# A nanobody against a gamma-butyrobetaine hydroxylase-like domain

The nanobody covers two stretches of strand, the loops beside them and a tryptophan from a helix. This surface belongs to a gamma-butyrobetaine hydroxylase-like N-terminal domain-containing protein from Lacipirellulaceae, and the sequence may represent just one domain. All structures and binding effects here are computed rather than measured.

Target: MSIISAPRDVQALRGESVLRIVWPDREDRLAFRFARGECQCAQCVNEWTGARILDPETVPLDITIEQMELVGAYAVRIHWSDGHQSGLYTWERLRKLGEQSTSSGSAS

Starting nanobody: DVQLQESGGGLVQAGGSLRLSCAASGSFSNLNGPGWWRQAPGKEREFVARIDRRGRTELADSVKGRFTISIDSAENTLALQMNRLKPEDTAVYYCFASRFRFYWGQGTQVTVSS

Backbone model:
């Protein structure tokens, strides 16, 4: 159950390698490599311990999004160019990542 | 960029039927998750139905057995057949698809009177 409203738009800007997320109150831009490295699926994170299985340093520098699927009213599934397609990103998760990226000095 | 255009909405009595259609400016075969969403006044937009490339369909529990989704490849249209309509089906219905962004139609009003 999420308290975060769905974004008005989610765009994979492949020319910039950026996932653009337009919320009712703000806009966030996530680098593809950052978003891919932050995947929370069972192949990327041990669901029992929370330990990261995926080493973010192994994500290709040229990683891109091949397609996106809307899942219910609460998430997007992203199909990555490295073949990974089990990544489900809730709006709550994407909002946290956007806030984290802004703190990290992401280009806007 | 892809443009989606809905048609077929209107006023219908409870128990009746309507068929919605959605035309796309590009081929539906190049899009992911073609489907329908709806939004009643003051409510969040909710999933209704979608169809994948293999023709497999997914419907919301509230419409299973009453609604059918299909794609006509020759006409490049997405359709939603709505049977046994109930007043709670009243909403603006949006055609949806995605690829590198989400594409929404402008919406078509469906009103079901008791």
């Amino acid at each position: 159950m999420s308290i975060i409203s769905a974004p008005r738009d989610v765009q994979a800007l492949r020319g910039e390698s950026v996932l653009r997320i337009v919320w009712p109150d703000r806009e966030d831009r996530l680098a593809f490599r950052f978003a891919r490295g932050e995947c929370q699926c069972a192949q990327c994170v041990n669901e029992w311990t929370g330990a990261r299985i995926l080493d973010p340093e192994t994500v290709p520098l040229d990683i891109t999004i091949e397609q996106m699927e809307l899942v219910g009213a609460y998430a997007v599934r992203i199909h990555w160019s490295d073949g990974h397609q089990s990544g489900l990103y809730t709006w709550e998760r994407l909002r946290k990542l956007g806030e984290q990226s802004t703190s990290s000095g992401s280009a806007s | 960029d892809v443009q989606l255009q809905e048609s077929g909405g209107g006023l219908v009595q409870a128990g009746g039927s309507l068929r919605l259609s959605c035309a796309a400016s590009g081929s539906f075969s190049n899009l992911n998750g073609p489907g329908w969403w709806r939004q009643a006044p003051g409510k969040e937009r909710e999933f209704v139905a979608r169809i994948d490339r293999r023709g497999r369909t997914e419907l919301a529990d509230s419409v299973k057995g009453r609604f059918t989704i299909s794609i006509d490849s020759a006409e490049n249209t997405l359709a939603l057949q709505m049977n046994r309509l109930k007043p709670e089906d009243t909403a603006v219905y949006y055609c949806f698809a995605s690829r590198f962004r989400f594409y929404w139609g402008q919406g078509t009003q469906v009103t079901v009177s008791s």

Numbering runs sequentially along each chain, without an antibody scheme. The target's strand segments span Arg8 to Ala12 and Glu66 to Leu70, and the binder's CDR3 loop initially touches both. Every replacement is in the binder, and each trial is compared with the baseline, the best design up to that point.

## CDR3 and its neighbours across the strands

The R50N, R99I, F100M variant is predicted to be a much weaker binder than the baseline. Originally, Arg50 in CDR2 hydrogen-bonds to the backbone of target Leu70, while Arg99 and Phe100 in CDR3 pair backbone to backbone with target Met68 and Ala12. The variant has no reliable placement on the target, so no single replacement can be blamed.

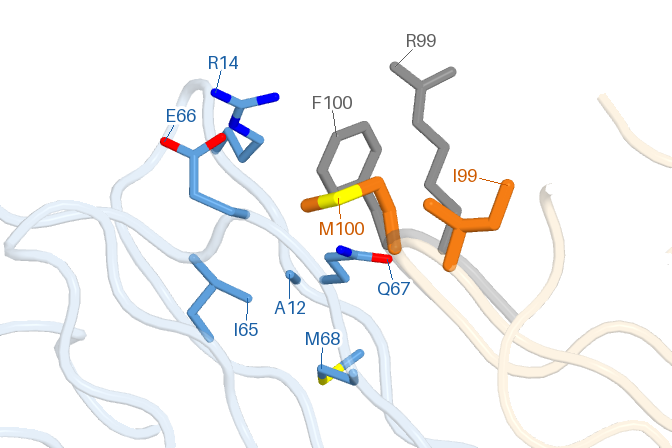
F100M and R99I near target Ala12, Arg14 and Met68, with old side chains gray, new ones orange and target residues blue. The close-ups each come from a single predicted structure, whose polar contacts are dashed; the discussion ignores those that don't recur across predictions.

Together, N32Y, S98L and R101S amount to a large predicted loss for binding. In the baseline, Asn32 in CDR1 rests on target Gln67, Ser98 hydrogen-bonds to the target's Met68 backbone, and Arg101 forms a salt bridge with target Asp9. These polar side chains all change at once, and the resulting complex is too uncertain to separate their effects.

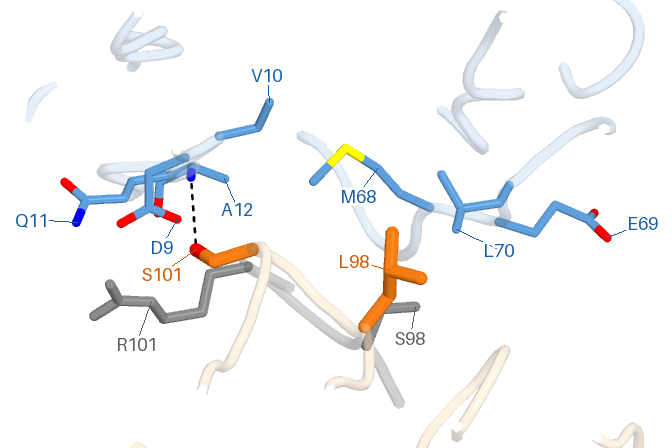
R101S and S98L beside target Asp9, Gln11, Met68 and Leu70.

For F96W with F100H, the computed outcome is strongly negative. In CDR3, Phe96 lies against target Leu70, and Phe100 against target Arg14 and Glu66. Tryptophan adds bulk and histidine adds polarity. Either might disturb the fit, but no dependable bound structure emerges to show how.

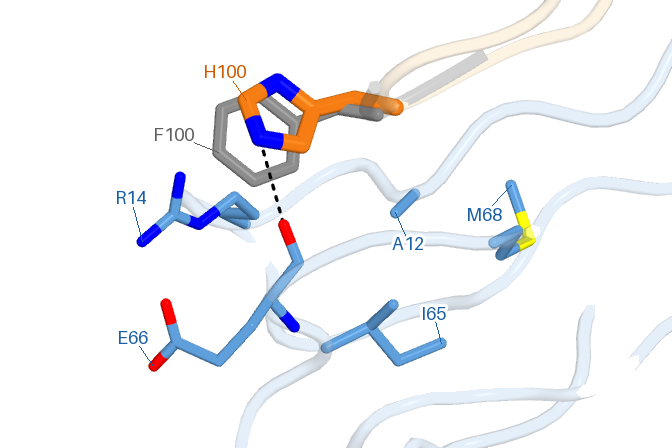
F100H near target Ala12, Arg14 and Glu66.

The predicted verdict on R101I is highly detrimental. Binder Arg101 pairs with target Asp9 and leans on Gln11, whereas the isoleucine variant finds no convincing position. Both charge and shape change, so the salt bridge need not be the explanation. A hydrophobic side chain that branches close to the backbone may fit this polar spot poorly.

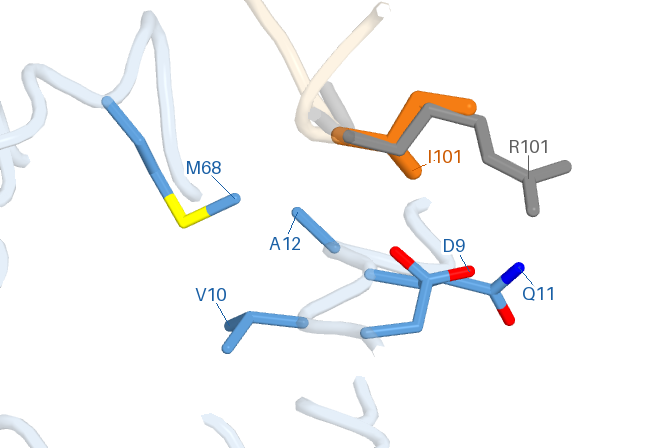
R101I beside target Asp9, Val10 and Gln11.

With F96Y, predicted binding stays about where it was. Tyrosine meets target Leu70 as phenylalanine does, suggesting that the shared ring is enough and the hydroxyl is tolerated. Binder Arg50 loses its hydrogen bond to the Leu70 backbone without an evident net cost. The baseline keeps Phe96.

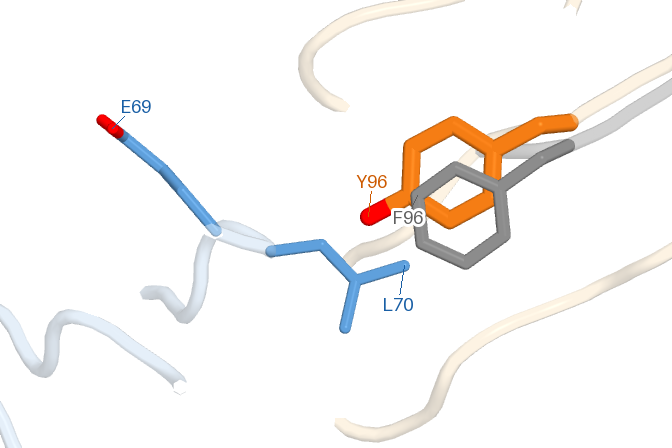
F96Y next to target Glu69 and Leu70.

The F100E, R101K variant is modelled as a weaker binder than the baseline. Glutamate puts a negative charge where Phe100 lies near both target Arg14 and the acidic Glu66. Lysine keeps the charge that Arg101 offers target Asp9, with different hydrogen-bonding geometry. The variant's placement is uncertain, leaving the cause unresolved.

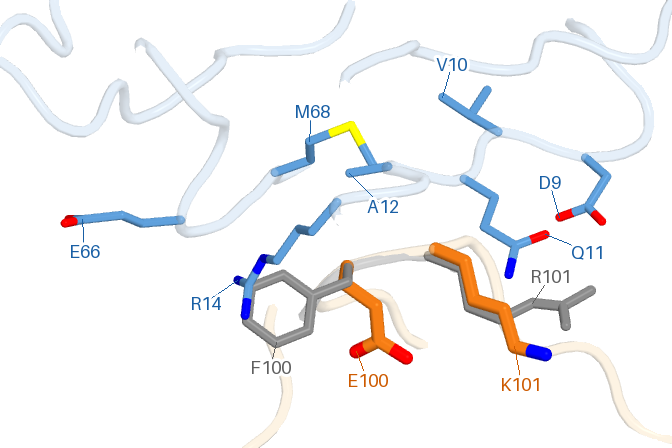
F100E and R101K near target Asp9, Gln11, Arg14 and Glu66.

In the model, R53L, F100G and F102P are a heavy loss for binding, with no trustworthy complex. Arg53 in CDR2 only grazes target Gln67, but CDR3's Phe102 sits among the target's Val10, Leu70, Val76 and Trp91. Removing the rings at 100 and 102 plausibly costs packing, and glycine and proline may also reshape the loop.

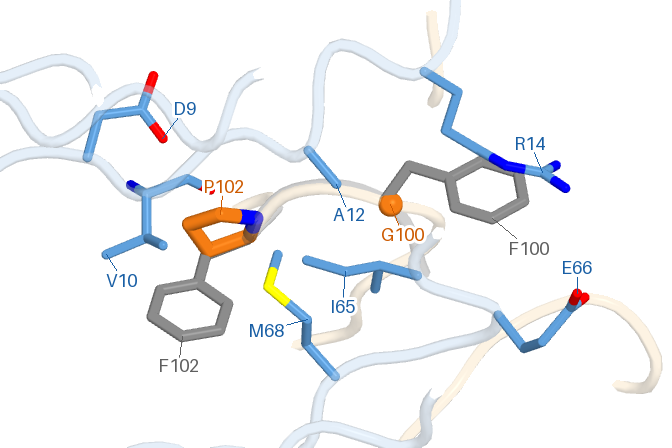
F102P and F100G, laid onto the earlier design's pose, near target Val10, Ala12 and Arg14.

## CDR2 at the Leu70 backbone

Computed against the baseline, R50G comes out negative for binding. Glycine has no side chain to reach the backbone of target Leu70 as Arg50 does, and the variant settles into no clear position. Since that hydrogen bond disappears harmlessly with F96Y, the cost may instead lie in lost bulk or a more flexible binder backbone.

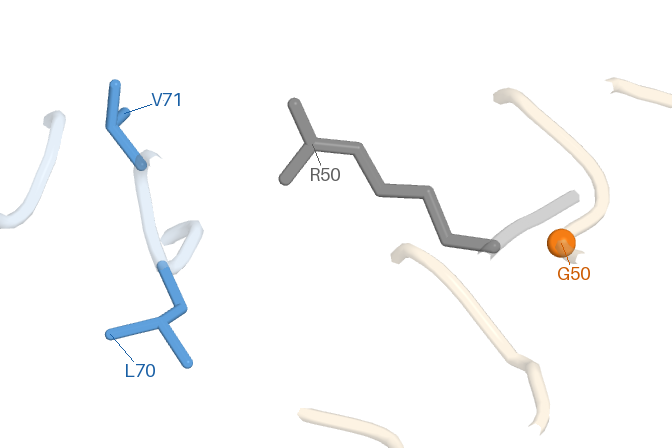
R50G beside target Leu70 and Val71.

## CDR3 and CDR1 along the strand edges

R101G receives a beneficial prediction. The salt bridge to target Asp9 goes, and glycine only brushes Val10, Gln11 and Met68. Next door, however, binder Phe102 gains backbone hydrogen bonds to target Val10 and Gln11. Glycine may let the loop settle against the strand in a way isoleucine cannot. Gly101 enters the baseline.

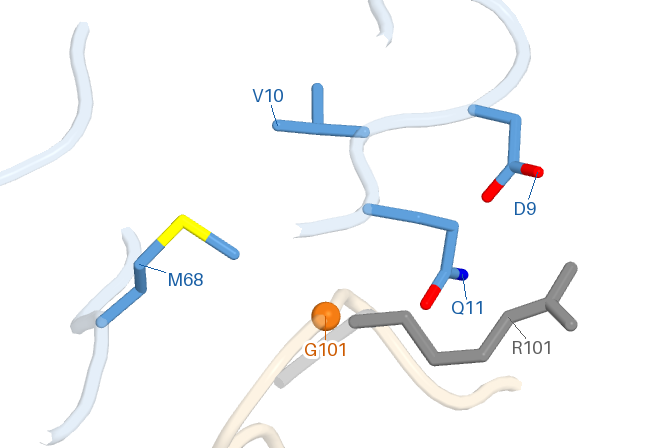
R101G near target Asp9, Val10, Gln11 and Met68.

When it comes to G33S, S98I and F100M, predicted binding gets better. Ser33 in CDR1 touches target Leu70 and hydrogen-bonds to its backbone, where glycine had no lasting contact. Ile98 trades serine's hydrogen bond for packing along target Met68, Glu69 and Leu70. Met100 retains the backbone bond to target Ala12 and the Arg14 contact, touching Ile65 instead of Glu66.

Binder Phe102 also picks up target Pro7 and Asp9 while leaving Val76. This trial cannot apportion the credit, and all three replacements are carried forward.

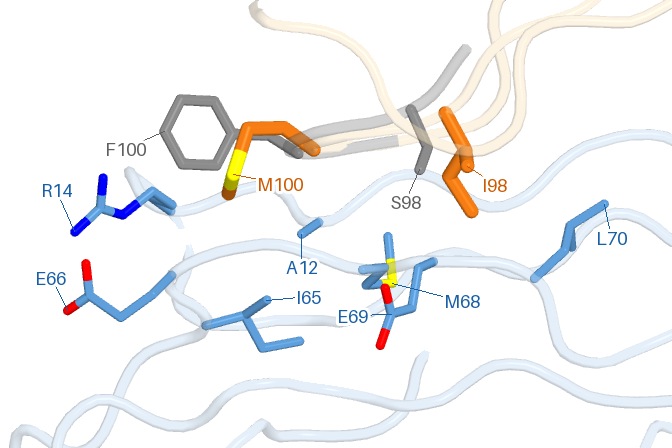
F100M and S98I among target Ala12, Arg14, Ile65, Met68 and Leu70.

The F102D variant is expected to bind far more weakly than the baseline. Binder Phe102 covers target Pro7 through Val10 and reaches Trp91, while the aspartate variant cannot be placed with confidence. A short, charged side chain probably fails to fill this largely nonpolar site and may be repelled by target Asp9.

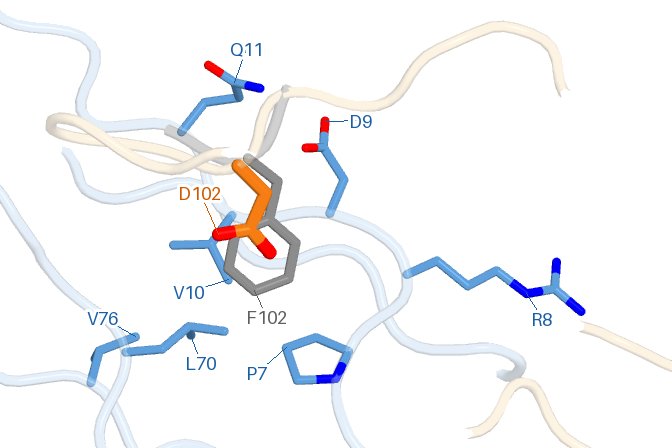
F102D, laid onto the earlier design's pose, near target Pro7, Asp9, Val10 and Leu70.

## The patch around Met68 and Leu70

By prediction, S33A, F96N and I98Y make a large loss for binding. All three positions touch target Leu70 in the baseline. Alanine removes the hydrogen-bonding hydroxyl, asparagine replaces a ring with a polar amide, and tyrosine may crowd the space isoleucine fills. With no credible complex, these remain possible contributors.

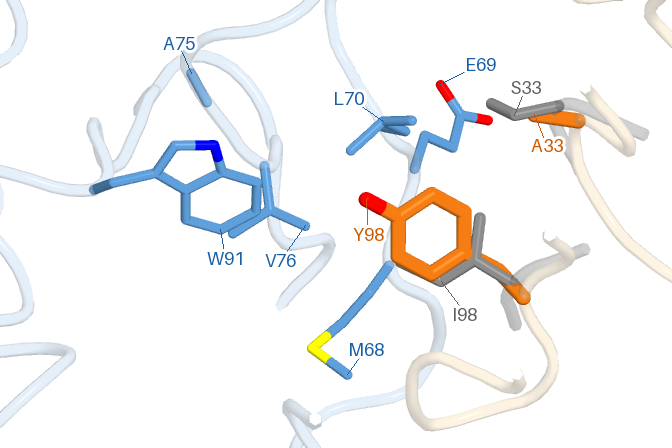
I98Y and S33A near target Met68, Glu69 and Leu70.

The computed outcome for F96L, R99K and F102L is negative. Leu96 still meets target Leu70, and Lys99 preserves the Gln67 contact and Met68 backbone bond. Leu102 keeps target Asp9 and Val10 and gains Leu70, but loses Pro7, Arg8, Trp91 and the bond to Gln11. Binder Trp37 gains target Ala6. Reduced coverage at 102 is a plausible cause, though it is not isolated.

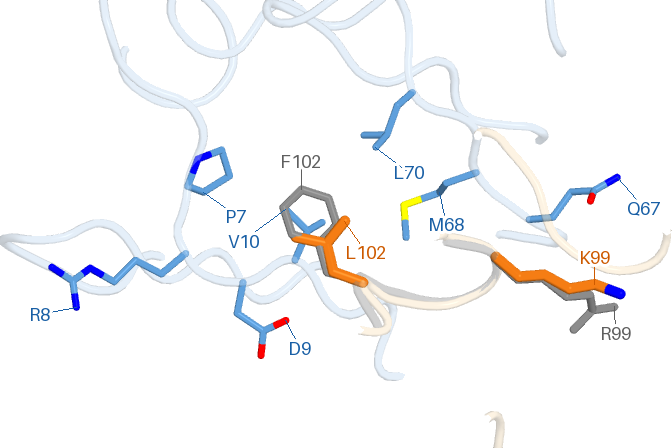
F102L and R99K near target Pro7, Val10, Gln67 and Met68.

The model judges I98S severely detrimental. Serine recovers its hydrogen bond to the target's Met68 backbone but gives up packing along Met68 to Leu70. Binder Phe102 also loses target Pro7 and Asp9, although Met100 gains Glu66. This single reversal shows that the current baseline depends on Ile98, probably both to cover the strand and to help position the loop.

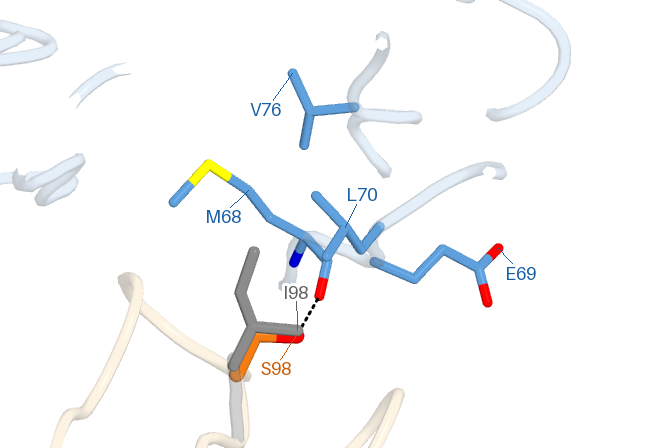
I98S beside target Met68, Glu69, Leu70 and Val76.

For R99Y, modelled binding is essentially unchanged. Like arginine, tyrosine lies against target Gln67 and pairs with the Met68 backbone. A main-chain bond needs no particular side-chain charge, which may explain the tolerance. Arg99 stays in the baseline.

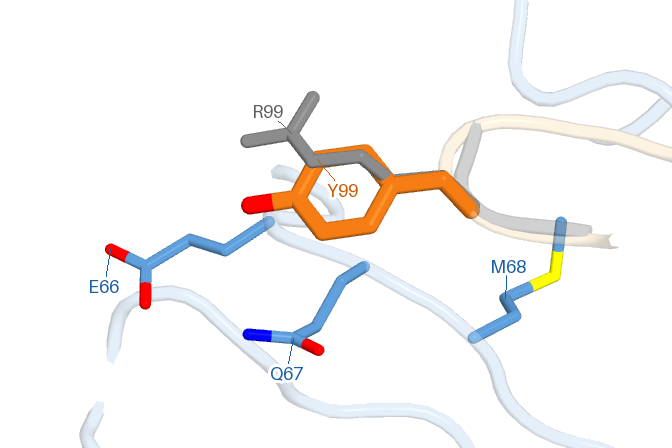
R99Y next to target Glu66, Gln67 and Met68.

## The polar rim at Asp9 and Gln67

The R50N, G101R variant is a stronger predicted binder than the baseline. Binder Arg50, by now touching target Gly72 and bonding to its backbone, becomes an asparagine that scarcely reaches it. Arg101 restores the salt bridge to target Asp9 and the packing on Gln11. Binder Trp37 gains target Ala6 and Met100 gains Glu66, while Phe102 loses its bond to Gln11.

Both replacements are kept. Removing Arg101 helped earlier, so either its value depends on the surrounding residues or Asn50 supplies the gain.

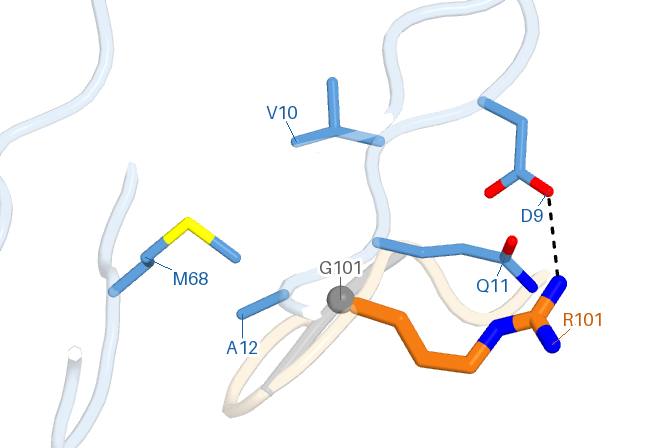
G101R near target Asp9, Val10 and Gln11.

As modelled, R101N makes little difference to binding. Asparagine maintains the contact with target Gln11 without the Asp9 salt bridge, which suggests that the charge pair contributes little overall. The baseline retains Arg101.

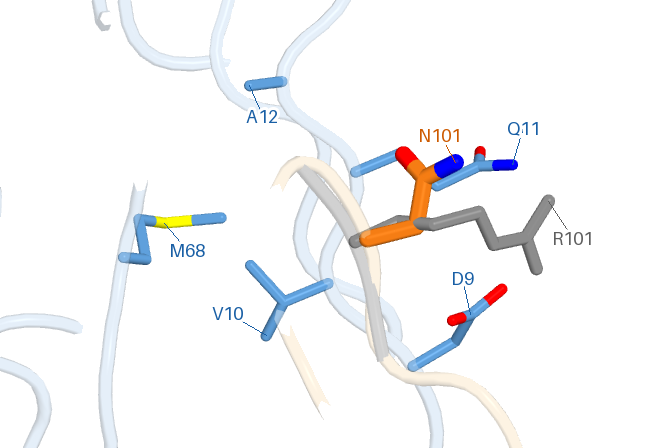
R101N beside target Asp9, Val10 and Gln11.

Compared with the baseline, N32K has a negative computed effect on binding. Asn32 in CDR1 now hydrogen-bonds to target Gln67 and the Met68 backbone, while lysine keeps only the contact with Glu69. Binder Arg99 also loses its hold on Gln67, and Ile98 leaves Leu70. The compact amide apparently supports a network that a long positive side chain cannot, even beside a glutamate.

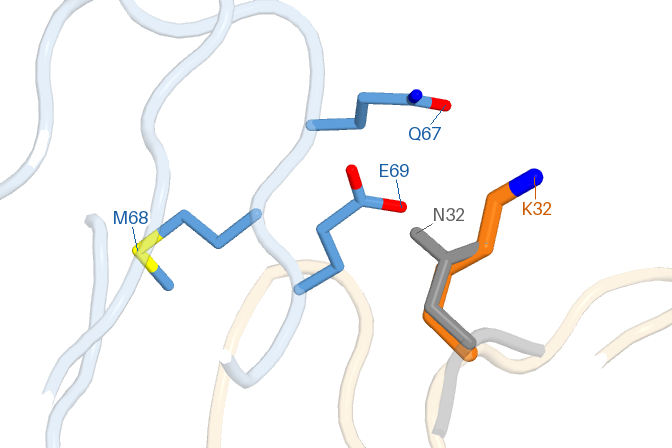
N32K near target Gln67, Met68 and Glu69.

## What the surface asks of a binder

The best design overall carries G33S, R50N, S98I and F100M, with position 101 back at arginine. It is predicted to bind far better than the starting nanobody, through a confidently modelled interface.

Sequence: DVQLQESGGGLVQAGGSLRLSCAASGSFSNLNSPGWWRQAPGKEREFVANIDRRGRTELADSVKGRFTISIDSAENTLALQMNRLKPEDTAVYYCFAIRMRFYWGQGTQVTVSS

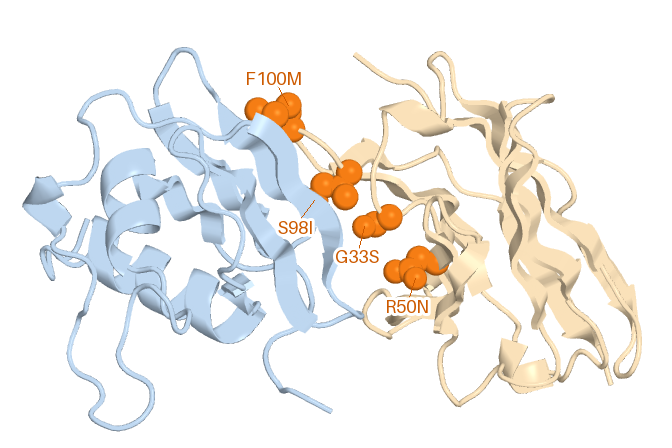
The whole final complex, with the target pale blue, the binder pale orange and side chains that differ from the start as orange spheres.

The predictions favor a CDR3 that pairs with both target strands, through backbone bonds from binder position 99 to Met68, 100 to Ala12 and 102 to Val10. Nonpolar side chains fill in around these bonds. Ile98 along target Met68 to Leu70 and Phe102 between Pro7, Val10 and Trp91 have the clearest support. Position 96 accepts phenylalanine or tyrosine against target Leu70, and Met100 fits by Arg14 and Ile65, though it is never tested alone.

In CDR1, the models favor small polar side chains that reach the target backbone: Asn32 at Met68 and, with less direct evidence, Ser33 at Leu70. The rim is more forgiving. Binder position 99 takes arginine or tyrosine, 101 takes arginine, asparagine or glycine depending on context, and 50 can be asparagine.

The predictions argue against aspartate at 102, serine at 98, lysine at 32 and, at least in the starting design, isoleucine at 101 and glycine at 50. On this surface, close packing and backbone hydrogen bonds appear to matter more than matching the target's charges.